Biochemist: This site on a MoaD/ThiS family protein mixes greasy side chains with charged groups and exposed backbone. How does a minibinder cover such a surface while compensating for the water it strips from polar atoms?

The target sequence is: MKVKVSYLGYIRVMLGKREEEVELKEGATLGDLLNMLSNKYGEAFRKEVYEPGLQDLKYGYGVIINGLLMARLQGLKTPLKEGDQIILTTLISGG

The starting binder is: SPEDEEMLRLLGRLFGTAIATFIAVAAYGEKYGPEDEEIARNTKTTTAALIALLQAVDDLRNATRKRMQ

Modelled complex:
Amino acid sequence: MKVKVSYLGYIRVMLGKREEEVELKEGATLGDLLNMLSNKYGEAFRKEVYEPGLQDLKYGYGVIINGLLMARLQGLKTPLKEGDQIILTTLISGG
Amino acid sequence: SPEDEEMLRLLGRLFGTAIATFIAVAAYGEKYGPEDEEIARNTKTTTAALIALLQAVDDLRNATRKRMQ
Repeated sequence: MKVKVSYLGYIRVMLGKREEEVELKEGATLGDLLNMLSNKYGEAFRKEVYEPGLQDLKYGYGVIINGLLMARLQGLKTPLKEGDQIILTTLISGG
Repeated sequence: SPEDEEMLRLLGRLFGTAIATFIAVAAYGEKYGPEDEEIARNTKTTTAALIALLQAVDDLRNATRKRMQ
């Protein structure tokens, strides 16, 4: 299945791209997507997005799935589907 | 240029304001949307518009930074 990831704020600058399509296995979760991106982009991505220990996202880091914050869904266990639109951004103003 | 630096400061404030507004609207929709179909629909429309605004502001910030280089 294919999902679209959009990057807003510093992570857009860090990765040098506004958005990308990502192919995932059927039944993949948000956690699987972020793990895939962590492996693709390495330590810089992990430090920007995750708390130390890589079990939780940084405080104030937001994932919006089809217009809904992940915290209002199932968090990292939120199942994804074909055509989902995921936005990755800090929710804390940093300029 | 001083104009570009001022533009970046203004866009940063606008981005932060839009984020805060999105969080407030999303929280309102979470609280009242499950029991009110019109609130759920209006929340979805409003958060979609706020996401588009965030993207546009972010596009302007990056264009301004590129022009300064």

Structural biologist: It begins with two helices against the site, the first offering mainly hydrophobic side chains and the second mainly polar ones. All structures and binding outcomes here come from computation, not measurement.

Biochemist: With the start as the current lead, what do the binder mutations F15L and D58S do together?

Structural biologist: That mutant scores far below the start. F15 in helix 1 and D58 in helix 2 both rest against target L8, and D58 also hydrogen-bonds to the target's G9 backbone and forms a salt bridge with its R12. The mutant has no reliable pose, and the two effects cannot be separated.

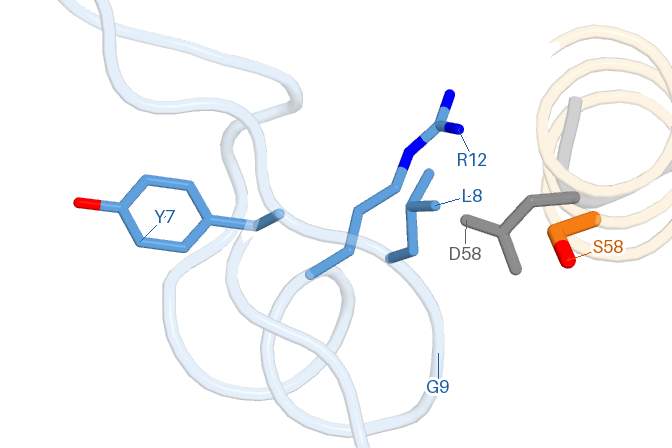
D58S is overlaid on the earlier pose near target L8, G9 and R12, with the old side chain gray, the new one orange and target residues blue. Only one of the repeated predictions is pictured each time, with dashes for its possible hydrogen bonds; the description keeps to bonds found in a majority of the models.

Biochemist: What about F22T?

Structural biologist: It is expected to be a much weaker binder. F22, in helix 1, covers target I64 and L69. Threonine is probably too small and polar for that hydrophobic patch, though the mutant's placement is uncertain.

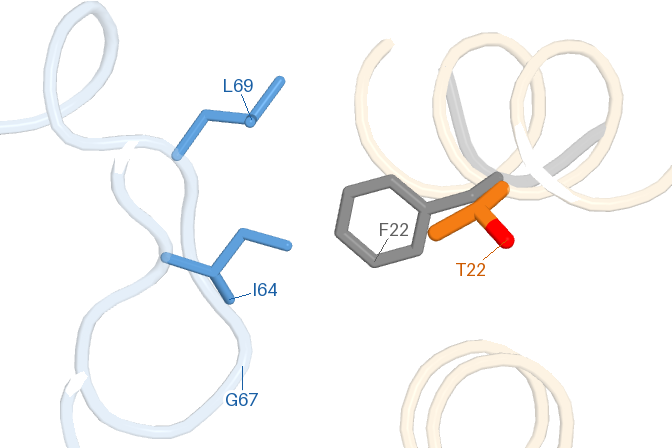
F22T is overlaid on the earlier pose beside target I64, G67 and L69.

Biochemist: And L54P, in helix 2?

Structural biologist: By the score, it is far inferior. L54 only grazes target L8, yet no convincing complex emerges with proline. Lacking a backbone amide hydrogen, proline may distort the helix that carries binder D58.

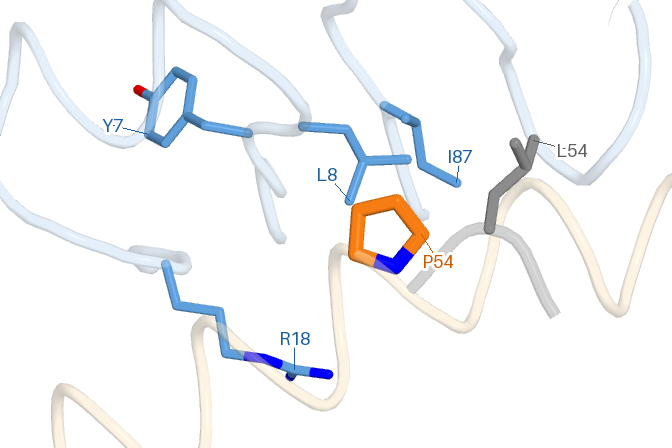
L54P is overlaid on the earlier pose near target L8, R18 and I87.

Biochemist: How does D58N fare with D59T?

Structural biologist: The pair scores far below the current lead. Both aspartates form salt bridges with target R12, and D59 also reaches target R18. Neutralizing them plausibly removes that attraction, but there is no dependable pose to inspect.

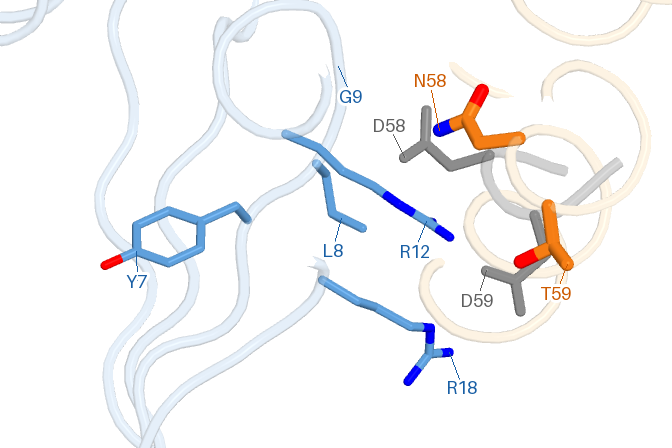
D58N and D59T are overlaid on the earlier pose near target G9, R12 and R18.

Biochemist: Suppose G16N is combined with D58V?

Structural biologist: Much weaker binding is expected. G16, in helix 1, just brushes target S93, so asparagine might crowd it, while valine cannot make the polar bonds of D58. The binding geometry is unresolved, and either mutation could be responsible.

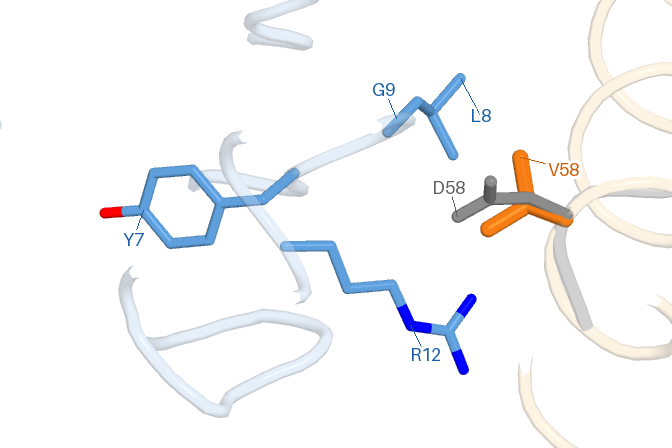
D58V is overlaid on the earlier pose beside target L8, G9 and R12.

Biochemist: What comes of I19M with A26N, both in helix 1?

Structural biologist: This mutant scores far above the start and becomes the current lead. Methionine lies against target L91, as isoleucine does. Where A26 has no steady contact, asparagine hydrogen-bonds to the backbone of target G67 and leans on target L69. An amide suits an exposed loop backbone, which may explain the gain, but neither mutation is isolated.

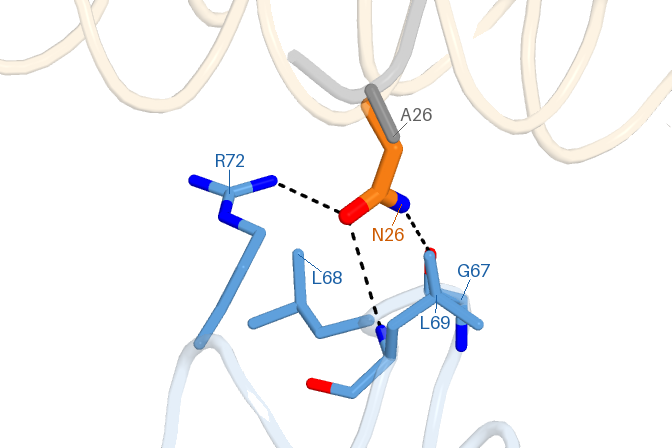
A26N is shown with target G67, L68, L69 and R72.

Biochemist: On that background, what does D58N do alone?

Structural biologist: It is far inferior by the score. Asparagine is about the size of aspartate but offers no charge to target R12. That points to the salt bridge, although the mutant cannot be placed with confidence.

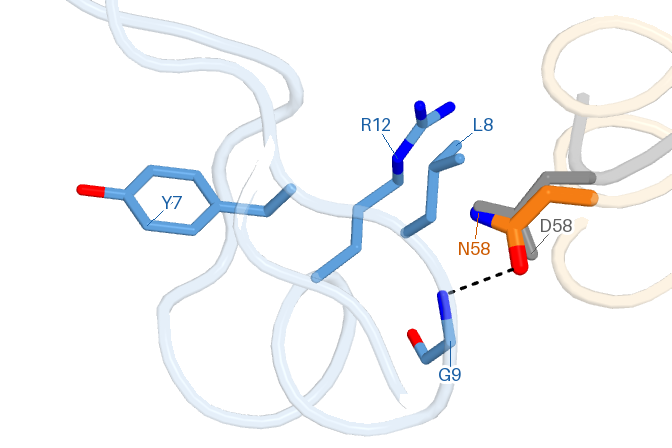
D58N is shown with target L8, G9 and R12.

Biochemist: And Q55F, in helix 2?

Structural biologist: It is expected to be a stronger binder, and F55 joins the current lead. Glutamine contacts only target L8, whereas phenylalanine spreads across target S6, L8, R18 and I87. The broad ring probably buries more nonpolar surface along those strands.

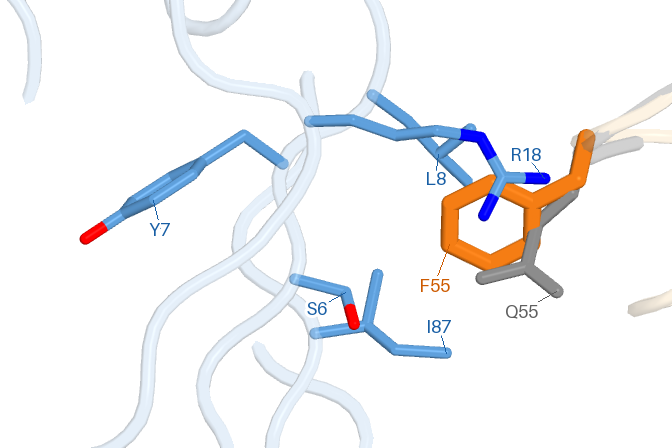
Q55F is shown with target S6, L8, R18 and I87.

Biochemist: What happens with F15L plus N26Y?

Structural biologist: Together they score far below the current lead. In that lead, binder N26 hydrogen-bonds to the backbone of target G67 and L69. Tyrosine may be too bulky there, and leucine may cover target L8 less well than F15. No trustworthy pose helps divide the blame.

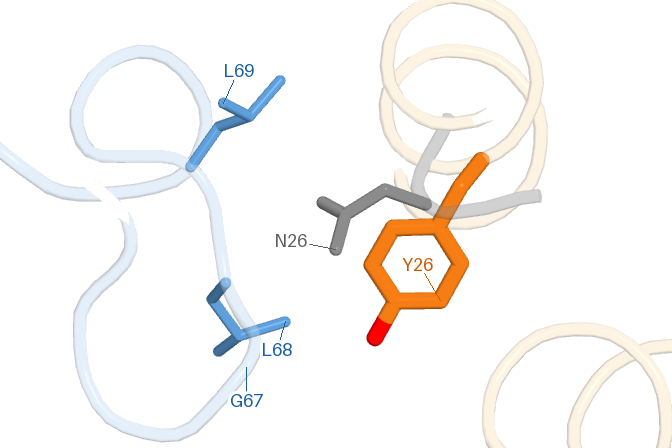
N26Y is shown with target G67, L68 and L69.

Biochemist: How about N26Q?

Structural biologist: It scores about level, so N26 stays. Glutamine keeps the backbone bonds to target G67 and L69 and adds contact with target L68. Apparently either amide length serves.

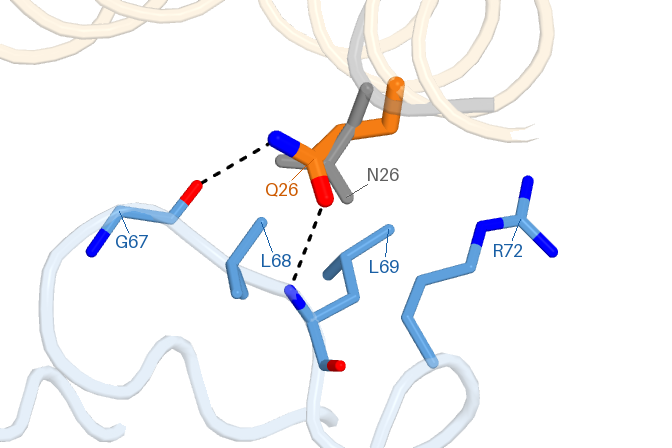
N26Q is shown with target G67, L68, L69 and R72.

Biochemist: Where does F55I land?

Structural biologist: It scores below the current lead. Isoleucine retains target L8 but gives up S6, R18 and I87, and binder I23 loses touch with target L91. Hydrophobicity seems not to replace the ring's reach.

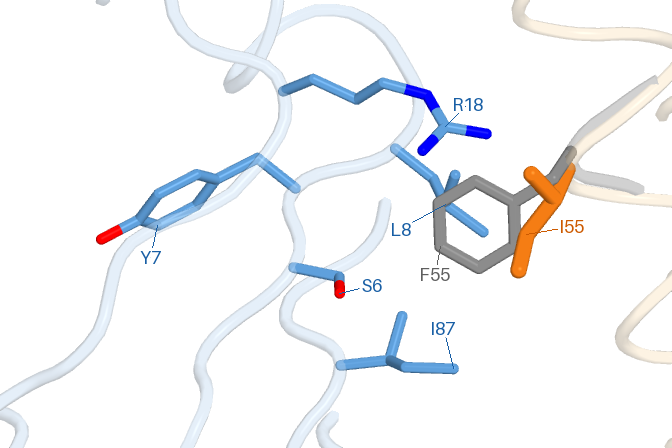
F55I is shown with target S6, L8, R18 and I87.

Biochemist: What does T47R do in helix 2?

Structural biologist: It is superior by the score and is carried forward. Threonine simply sits against target G67, while arginine hydrogen-bonds to that residue's backbone and lies along target L68. Binder I51 also gains contact with target G67, although binder N26 loses its bond there. The long side chain with its donor tip seems to make the exchange worthwhile.

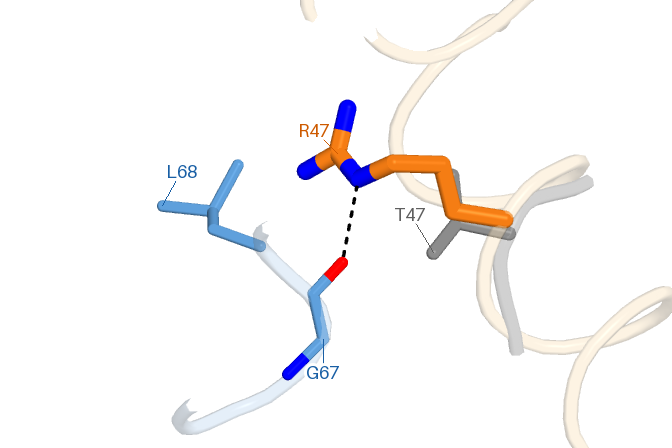
T47R is shown with target G67 and L68.

Biochemist: With R47 in place, what about F22M?

Structural biologist: A much weaker binder is expected, with no well-defined pose. Methionine is hydrophobic, but its flexible chain probably cannot cover target I64 and L69 as a flat ring does.

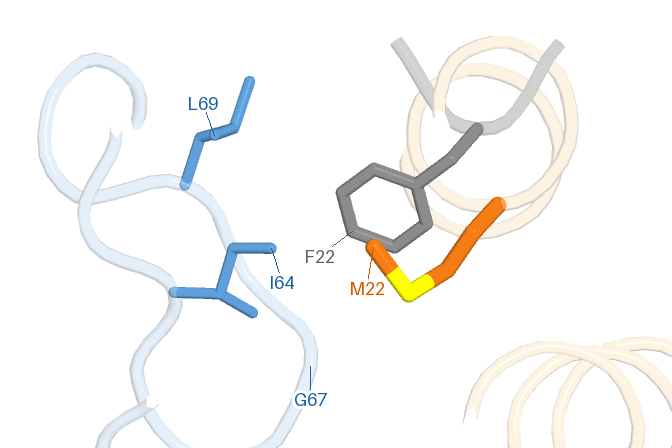
F22M is shown with target I64, G67 and L69.

Biochemist: And F55E?

Structural biologist: That mutant scores far below the current lead. Glutamate only skims target L8, R18 and I87, where phenylalanine fits closely. Despite the nearby arginine, no salt bridge appears, and a charge beside nonpolar residues is probably costly.

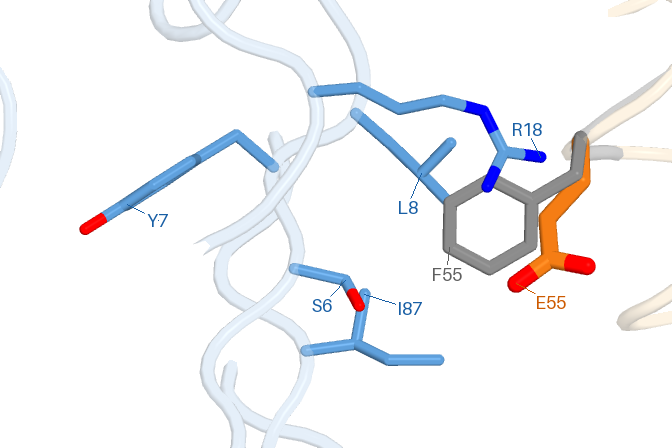
F55E is shown with target S6, L8, R18 and I87.

Biochemist: How does D58N behave alongside binder F55 and R47?

Structural biologist: Again it is far inferior by the score. Here asparagine keeps the contact with target L8 and the hydrogen bond to the target's G9 backbone, but the salt bridge to target R12 is gone. This is the clearest suggestion that the charge itself matters.

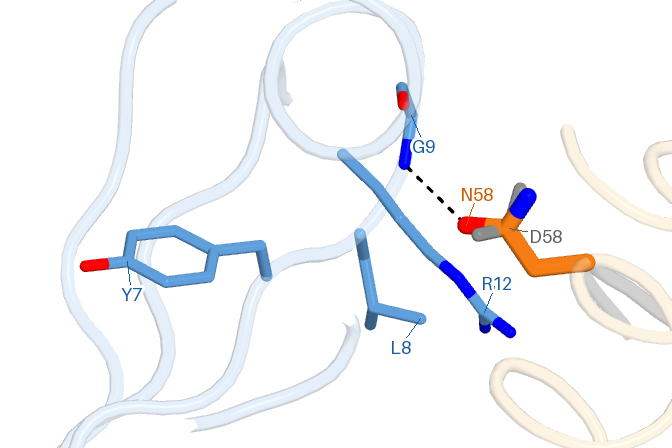
D58N is shown with target Y7, L8, G9 and R12.

Biochemist: What is the result of F22D?

Structural biologist: It scores far below the current lead, and its position on the target is unsettled. Aspartate removes the ring and would put a charge against target I64 and L69, probably a poor trade for contact with water.

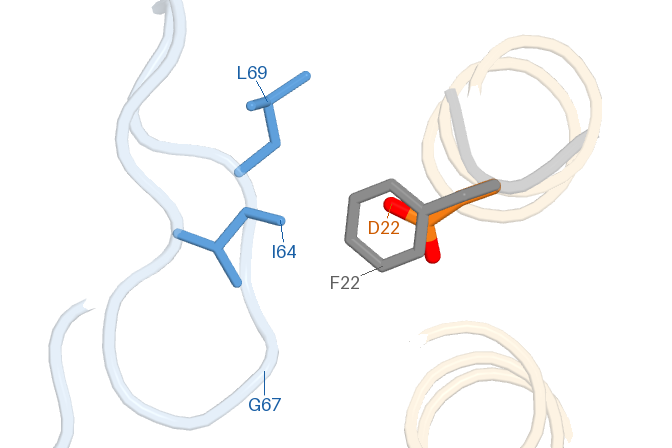
F22D is overlaid on the earlier pose beside target I64, G67 and L69.

Biochemist: Which design is best overall?

Structural biologist: The one carrying I19M, A26N, T47R and Q55F. It scores far above the start, and its interface is predicted with confidence.

Its sequence is: SPEDEEMLRLLGRLFGTAMATFIAVNAYGEKYGPEDEEIARNTKTTRAALIALLFAVDDLRNATRKRMQ

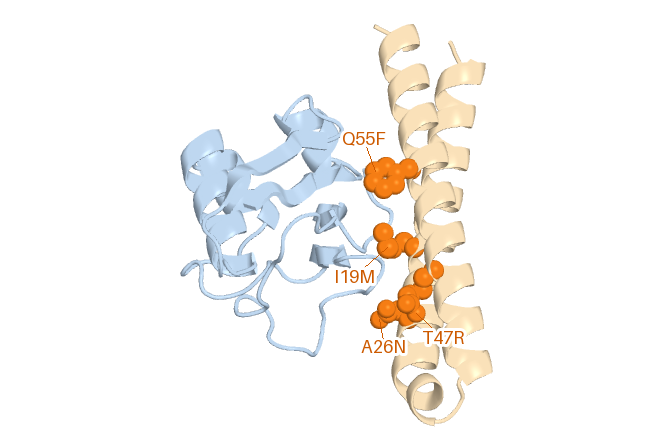
The final complex shows the target in pale blue and the binder in pale orange, with side chains that differ from the start as orange spheres.

Biochemist: So what does this target want from a binder?

Structural biologist: The predictions favor phenylalanine at binder position 22, over target I64 and L69, and at 55, over target L8 and I87. They favor aspartate at 58, which reaches both the target's G9 backbone and its R12. The target loop from G67 to L69 appears to suit hydrogen-bond donors, namely an amide at binder position 26 and arginine at 47. Binder F15 and M19 add hydrophobic cover and D59 pairs with target arginines, though no mutant isolates their contributions.

The changes to avoid are neutralizing position 58, replacing the rings at 22 or 55 with smaller or acidic side chains, and putting proline at 54 within the second helix.